Side-chain variants of a minibinder against RelE

The target was the addiction module toxin RelE.

Target sequence: MDYRIVWSIQASKQLERLDRSVAKRIHEKVGQLYQNPERYVEKLVRYQYYRLRVGDYRVILDIQNEMVRILILKVGHRSNVYER

Starting binder sequence: METKQERLQRQYEKIKNIVENPEFDEDGAAELQVAAARIFAIVGDPNNKDAQEALDAAEAYLDYIWKAEKIDEKKAEEYLQKTLDAAEKVVNQ

Predicted complex (target, then binder):
Amino acid sequence: MDYRIVWSIQASKQLERLDRSVAKRIHEKVGQLYQNPERYVEKLVRYQYYRLRVGDYRVILDIQNEMVRILILKVGHRSNVYER
Amino acid sequence: METKQERLQRQYEKIKNIVENPEFDEDGAAELQVAAARIFAIVGDPNNKDAQEALDAAEAYLDYIWKAEKIDEKKAEEYLQKTLDAAEKVVNQ
């Protein structure tokens, strides 16, 4: 089953602001999700969303199985991590 | 089959639970953003200001969680409450 990958306007802008090599790496990793996205993503607490790790960057995404679609919601650098 | 209003209510309840039981962490912030994004999509009107406000507030909260060296709980609660208030307006439309 091949998922359609859709980038939100905000996620696209966030990607465009990154260093070119980092942005390319993130875009390539996201592109791999079209088949078996669960192989590459982490289900987080409460099973309500998914996260893809690309080095120190995080990609927040919504896997919409009924529409066979993956919506990319946010791309950001995690600079300070205090788990609470 | 679930109605549009029922789908909105379910996402609103998720937001409410996060805001009422805050952990001030990435997991909660990301879950909030997904719920707000689902509300925006379910509404289907890109000009709905309340749905946009909920989405914007959730996004700002996740940005804050990602970059803050130390979490100021009062500031974090302001983002959370803004998200909830906007989502409530959407589901009561």
């Amino acid at each position: 089953m091949d998922y359609r990958i859709v980038w939100s306007i905000q996620a696209s802008k966030q990607l465009e602001r990154l260093d070119r090599s980092v942005a390319k790496r993130i875009h390539e990793k996201v592109g791999q999700l079209y088949q078996n996205p669960e192989r590459y993503v982490e289900k987080l607490v409460r099973y309500q969303y998914y996260r893809l790790r690309v080095g120190d960057y995080r990609v927040i995404l919504d896997i919409q199985n009924e529409m066979v679609r993956i919506l990319i919601l946010k791309v950001g650098h995690r600079s300070n991590v205090y788990e609470r | 089959m679930e109605t549009k209003q029922e789908r909105l209510q379910r996402q609103y309840e998720k937001i409410k639970n996060i805001v009422e039981n805050p952990e001030f962490d990435e997991d909660g912030a990301a879950e909030l953003q997904v719920a707000a994004a689902r509300i925006f999509a379910i509404v289907g009107d890109p000009n709905n200001k309340d749905a946009q406000e909920a989405l914007d507030a959730a996004e700002a909260y996740l940005d804050y969680i990602w970059k803050a060296e130390k979490i100021d709980e009062k500031k974090a609660e302001e983002y959370l409450q803004k998200t909830l208030d906007a989502a409530e307006k959407v589901v009561n439309q």

All structures and effects described here were predicted computationally, and binding was never measured.

The binder swap R38Y was computed to be strongly unfavorable. In the starting design, R38 on helix 2 formed a salt bridge with target D62, whereas the tyrosine mutant could not be placed reliably on the target. A neutral ring cannot supply that charge pairing, which probably contributed to the result. The starting design remained the parent.

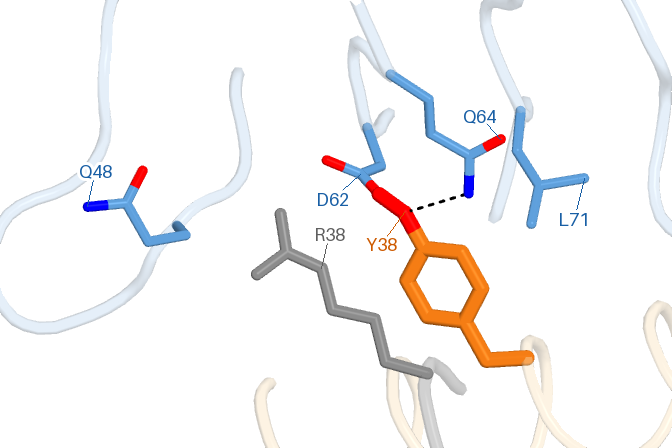
R38Y is shown with the old side chain in gray, the new one in orange, and target Q48, D62, Q64 and L71 in blue. Throughout, dashed lines are the polar contacts of just the one model drawn; some don't hold up in repeat predictions, and the text doesn't count them.

E59D, on helix 3, ranked better and became the parent. The glutamate had hydrogen-bonded to target Q10 and Q14 and formed a salt bridge with target K74. Aspartate kept these bonds and added a backbone hydrogen bond with K74. Elsewhere, binder L55 met target Q10 and binder W66 gained a main-chain hydrogen bond with target S79, although some packing was lost. An acid shorter by one methylene may have let the helix settle more closely.

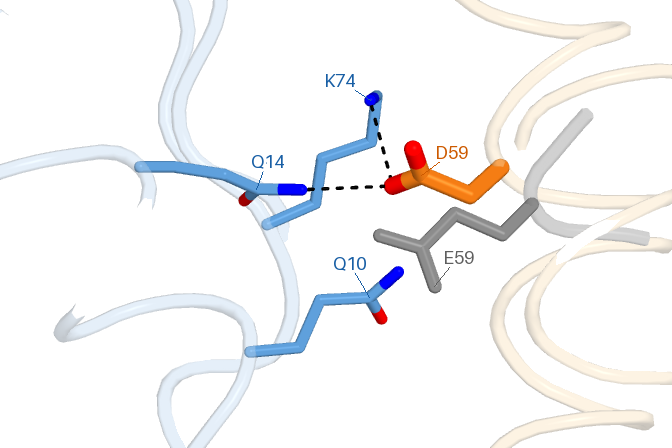
The E59D swap is shown beside target Q10, Q14 and K74.

A37D was predicted to be very harmful and was discarded. A37, on helix 2, had rested against target L73, and with aspartate there no dependable complex emerged. The likely cause was the cost of taking a carboxylate out of water and pressing it against a leucine.

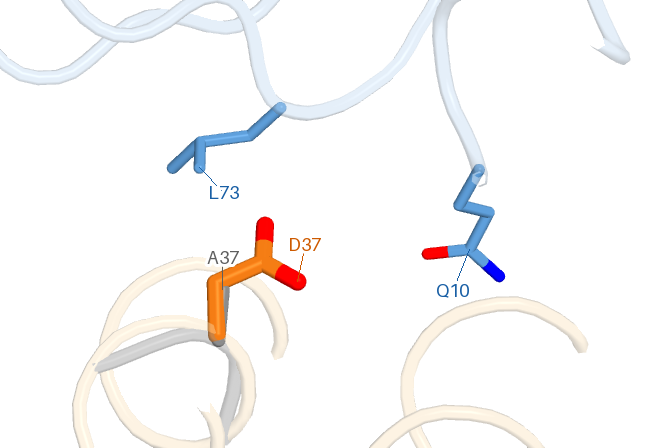
The A37D mutant is superimposed on the parent's pose, near target Q10 and L73.

The helix 2 swap E31G was computed to be favorable and was carried forward. Glutamate and glycine alike only grazed target Y47 and Y49, so the contacts at this position did not explain the gain. Elsewhere, binder I18 came to lie against target Y47, while binder D59 lost its backbone hydrogen bond with target K74. Removing a charged side chain may have eased the approach to the tyrosines.

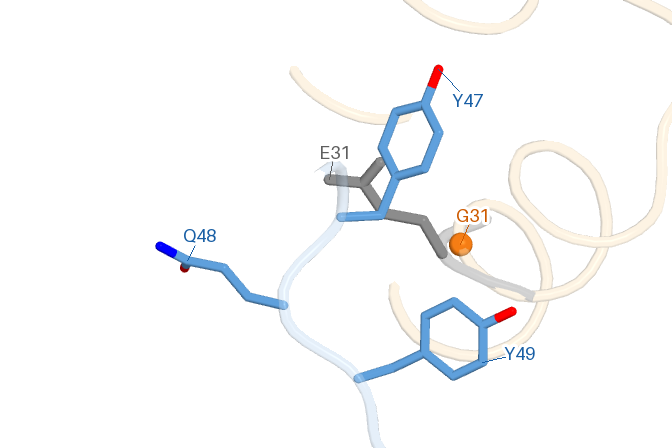
E31G is shown with target Y47, Q48 and Y49.

F24W was predicted to be harmless, ranking about level with the parent, and was not adopted. Neither aromatic residue made a lasting contact with the target from this loop position, consistent with the lack of effect.

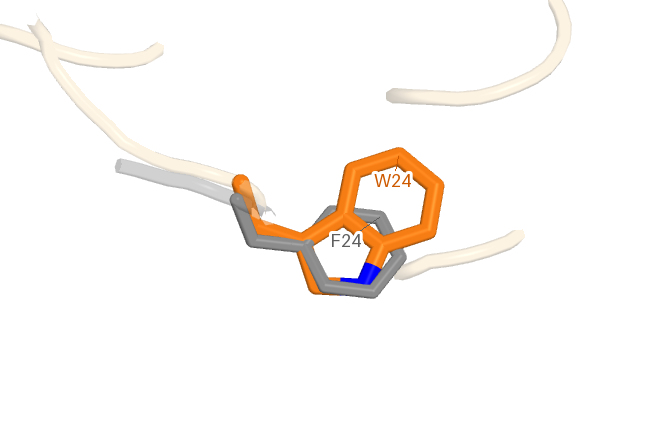
F24W is shown with no target residue near enough to be drawn.

G31F ranked far worse, and glycine was retained. G31 had lain just within reach of target Y47 and Y49, but the phenylalanine mutant had no well-defined binding mode. Although aromatic rings often pack well with tyrosines, the preference for glycine over both glutamate and phenylalanine suggested that there was little room here.

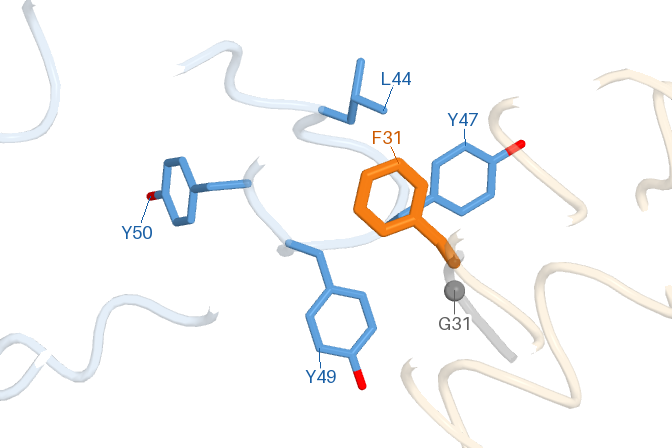
G31F is shown among target L44, Y47, Y49 and Y50.

The E26M mutant was computed to be highly unfavorable and was set aside. E26, on helix 2, had formed salt bridges with target R51 and R78, and after the swap the binder's placement became uncertain. Methionine has a similar reach but no charge, which implied that these arginines needed an acidic partner.

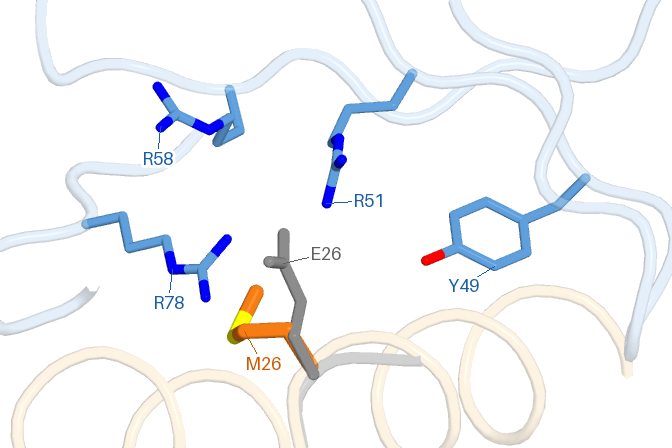
E26M is overlaid on the parent's pose, with target Y49, R51, R58 and R78.

D63E, on helix 3, ranked worse and was not kept. Both acids formed a salt bridge with target K74, and glutamate also packed against it, while binder D27 gained contacts with target L44 and R51. These additions did not account for the decline, though a longer, more flexible side chain may cost more to hold in place.

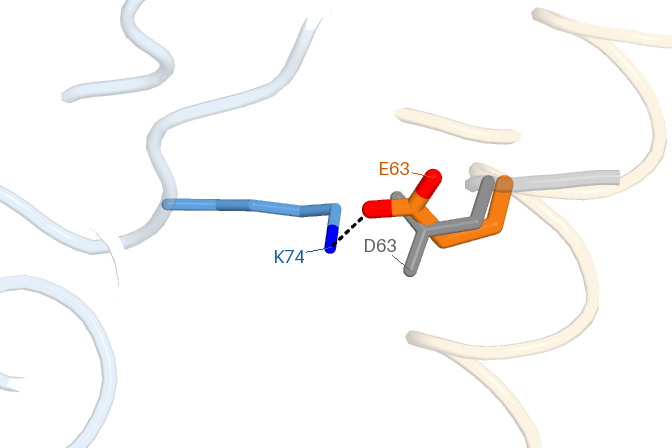
D63E is shown next to target K74.

D59Q was predicted to be harmful, leaving the parent unchanged. Aspartate had hydrogen-bonded to target Q10 and Q14 and paired with target K74, whereas glutamine merely lay against Q10. Binder W66 also lost its packing with target R58 and R78. Glutamine is both neutral and longer, and either difference could have disrupted this polar network.

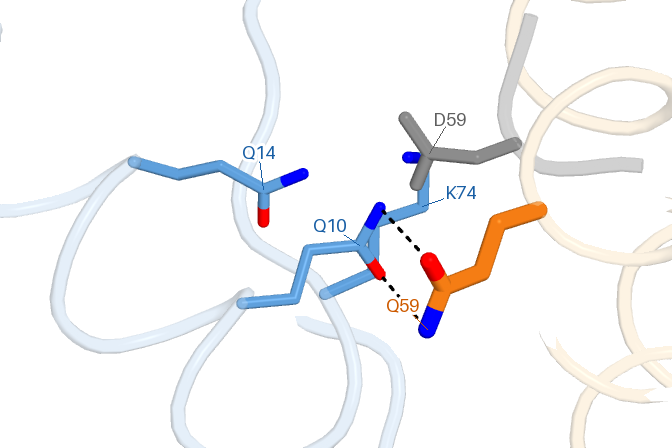
D59Q is shown with target Q10, Q14 and K74.

With G28S, on helix 2, the design ranked better, and this mutant became the parent. Glycine had scarcely reached target Y47, while serine packed against it. New hydrogen bonds joined binder E23 to target Y47 and binder Q33 to the backbone of target L73, and binder D27 gained a salt bridge with target R51. A small side chain plausibly filled a gap beside the ring and steadied the neighboring contacts.

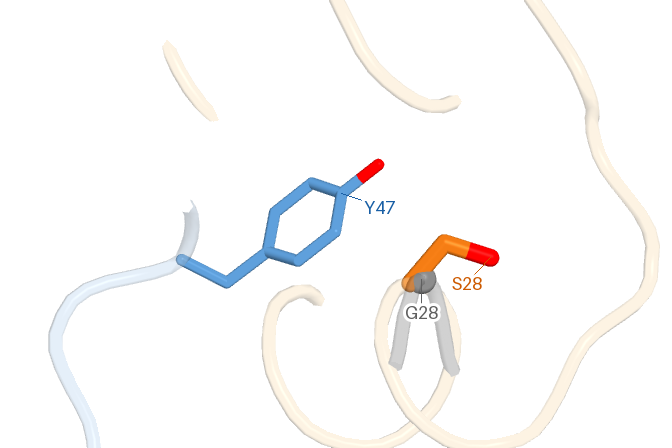
G28S is shown alongside target Y47.

D59E, which restored the starting residue, was computed to be strongly unfavorable and was rejected. In this parent, D59 hydrogen-bonded to target Q14 and formed a salt bridge with target K74. Glutamate did neither and only packed against target Q10, and the binder also lost hydrogen bonds to the backbone of target Q48 and L73. Glutamate had reached K74 in the starting design, yet ranked below aspartate in both backgrounds, suggesting that length mattered even when charge was conserved.

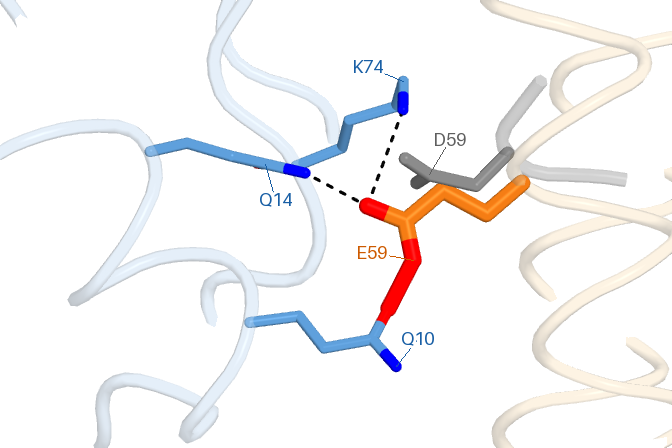
The D59E swap is shown near target Q10, Q14 and K74.

The double mutant S28W+A37M ranked far worse, and neither swap was retained. Binder S28 and A37 had sat against target Y47 and L73, respectively, and enlarging both left no trustworthy model of the complex. Crowding was a reasonable explanation, but it could not be assigned to either swap alone.

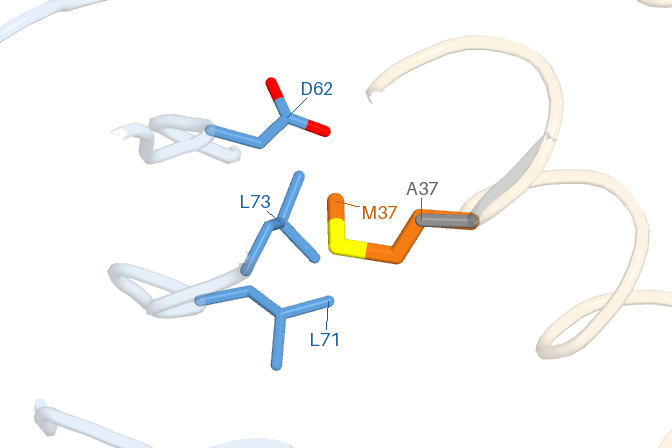
A37M, from the double mutant laid onto the parent's pose, is shown with target D62, L71 and L73.

E26W was predicted to be severely harmful and was dropped. The parent's glutamate had paired with target R51 and R78, while the tryptophan mutant found no reliable orientation. An indole can stack against arginine, but here, as with methionine, a neutral side chain apparently could not stand in for the carboxylate.

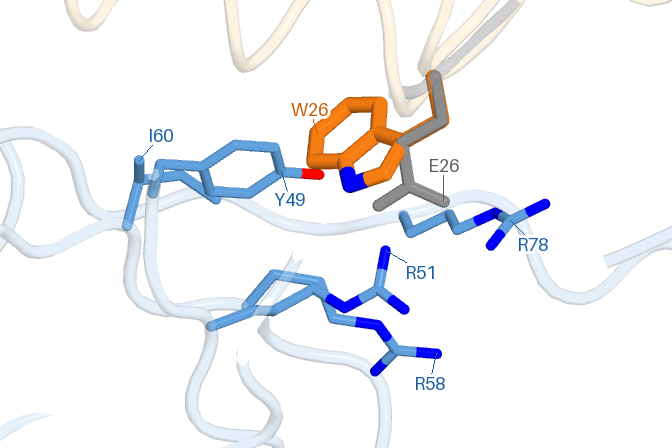
E26W is superimposed on the parent's pose, among target Y49, R51, R58, I60 and R78.

V34L, on helix 2, ranked far worse, so valine stayed. V34 had nestled against target Y49 and L73, and with leucine the arrangement of the two chains was left in doubt. Because both residues are hydrophobic, the result pointed to shape, with the longer leucine probably overfilling a site suited to compact valine.

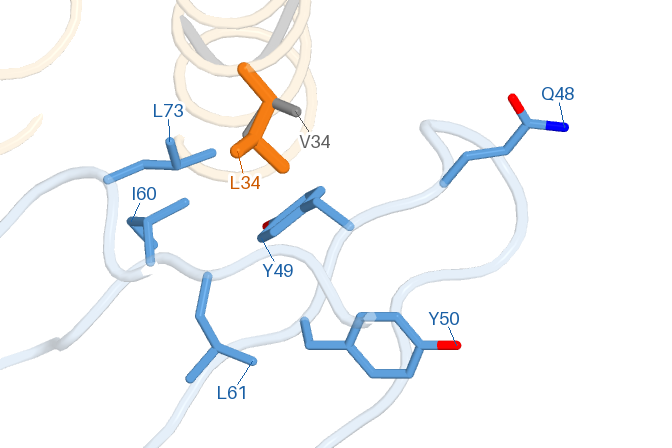
V34L is overlaid on the parent's pose, with surrounding target residues including Y49, I60 and L73.

Q33L+N47S was computed to be favorable, and both swaps were carried forward. On helix 2, leucine gave up the glutamine's hydrogen bond to the backbone of target L73 but stayed against target K74, whose aliphatic stem can suit a nonpolar neighbor. Binder loop position 47 had no persistent target contact before or after. Binder D27, A30 and W66 gained packing with target Y49, I60 and V75, respectively, while binder R38 lost a hydrogen bond to the backbone of target Q48. The swaps were not tested separately, so their contributions remained unresolved.

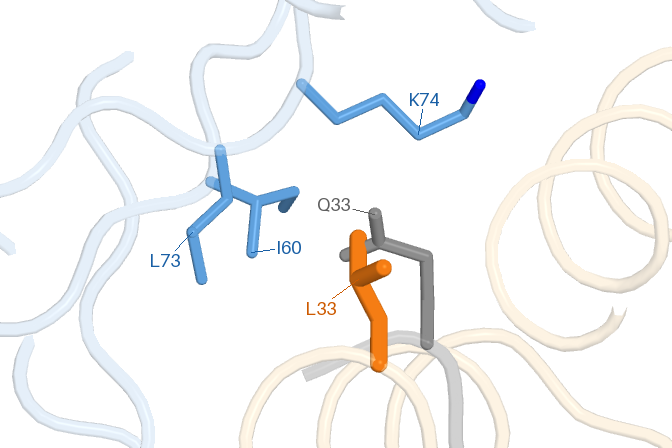
Q33L is shown with target I60, L73 and K74.

W66T, on helix 3, was predicted to be harmful and was not adopted. The tryptophan had covered target I60 and the stretch from K74 to R78, with a main-chain hydrogen bond to target S79. Threonine offered only a hydrogen bond to target R58, and binder E26 lost its salt bridges with target R51 and R78. The broad ring therefore seemed both to bury surface and to support the nearby charge pairs.

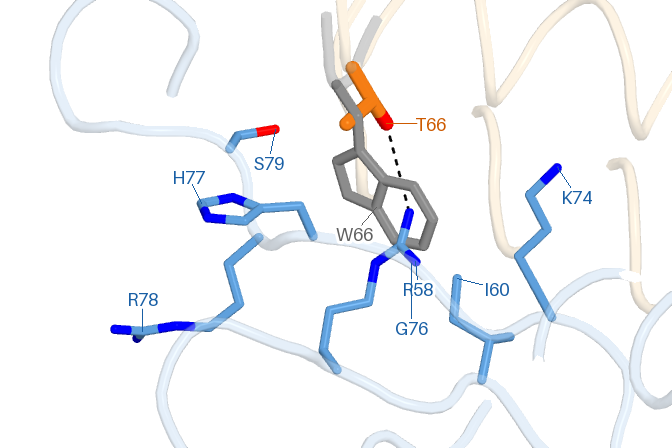
W66T is shown with target R58, I60, K74, G76, H77, R78 and S79.

The best design overall carried G28S+E31G+Q33L+N47S+E59D. It ranked far better than the starting design, and its interface was predicted with confidence.

Final binder sequence: METKQERLQRQYEKIKNIVENPEFDEDSAAGLLVAAARIFAIVGDPSNKDAQEALDAADAYLDYIWKAEKIDEKKAEEYLQKTLDAAEKVVNQ

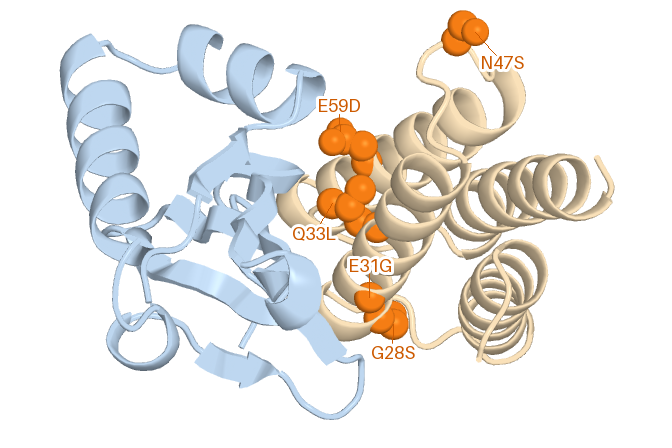
The whole final complex is shown with the target in pale blue, the binder in pale orange, and side chains that differ from the start as orange spheres.

Taken together, the predictions favored a binder that met the target's charges with opposite ones from helices 2 and 3. This meant glutamate at binder position 26 for target R51, R58 and R78, arginine at 38 for target D62, and short aspartates at 59 and 63 around target K74. They also favored a broad tryptophan at binder position 66 over target I60 and K74 to R78. Where helix 2 faced target Y47, Y49 and L73, the preferred binder residues were small or compact: S28, G31, V34 and A37. Binder L33 beside target K74 was supported only in combination with S47.

The changes to avoid, according to these predictions, were neutral residues at binder positions 26, 38 or 59, longer acids at 59 or 63, added bulk at 31 or 34 or at 28 and 37 together, an acid at 37, and a small polar residue in place of W66.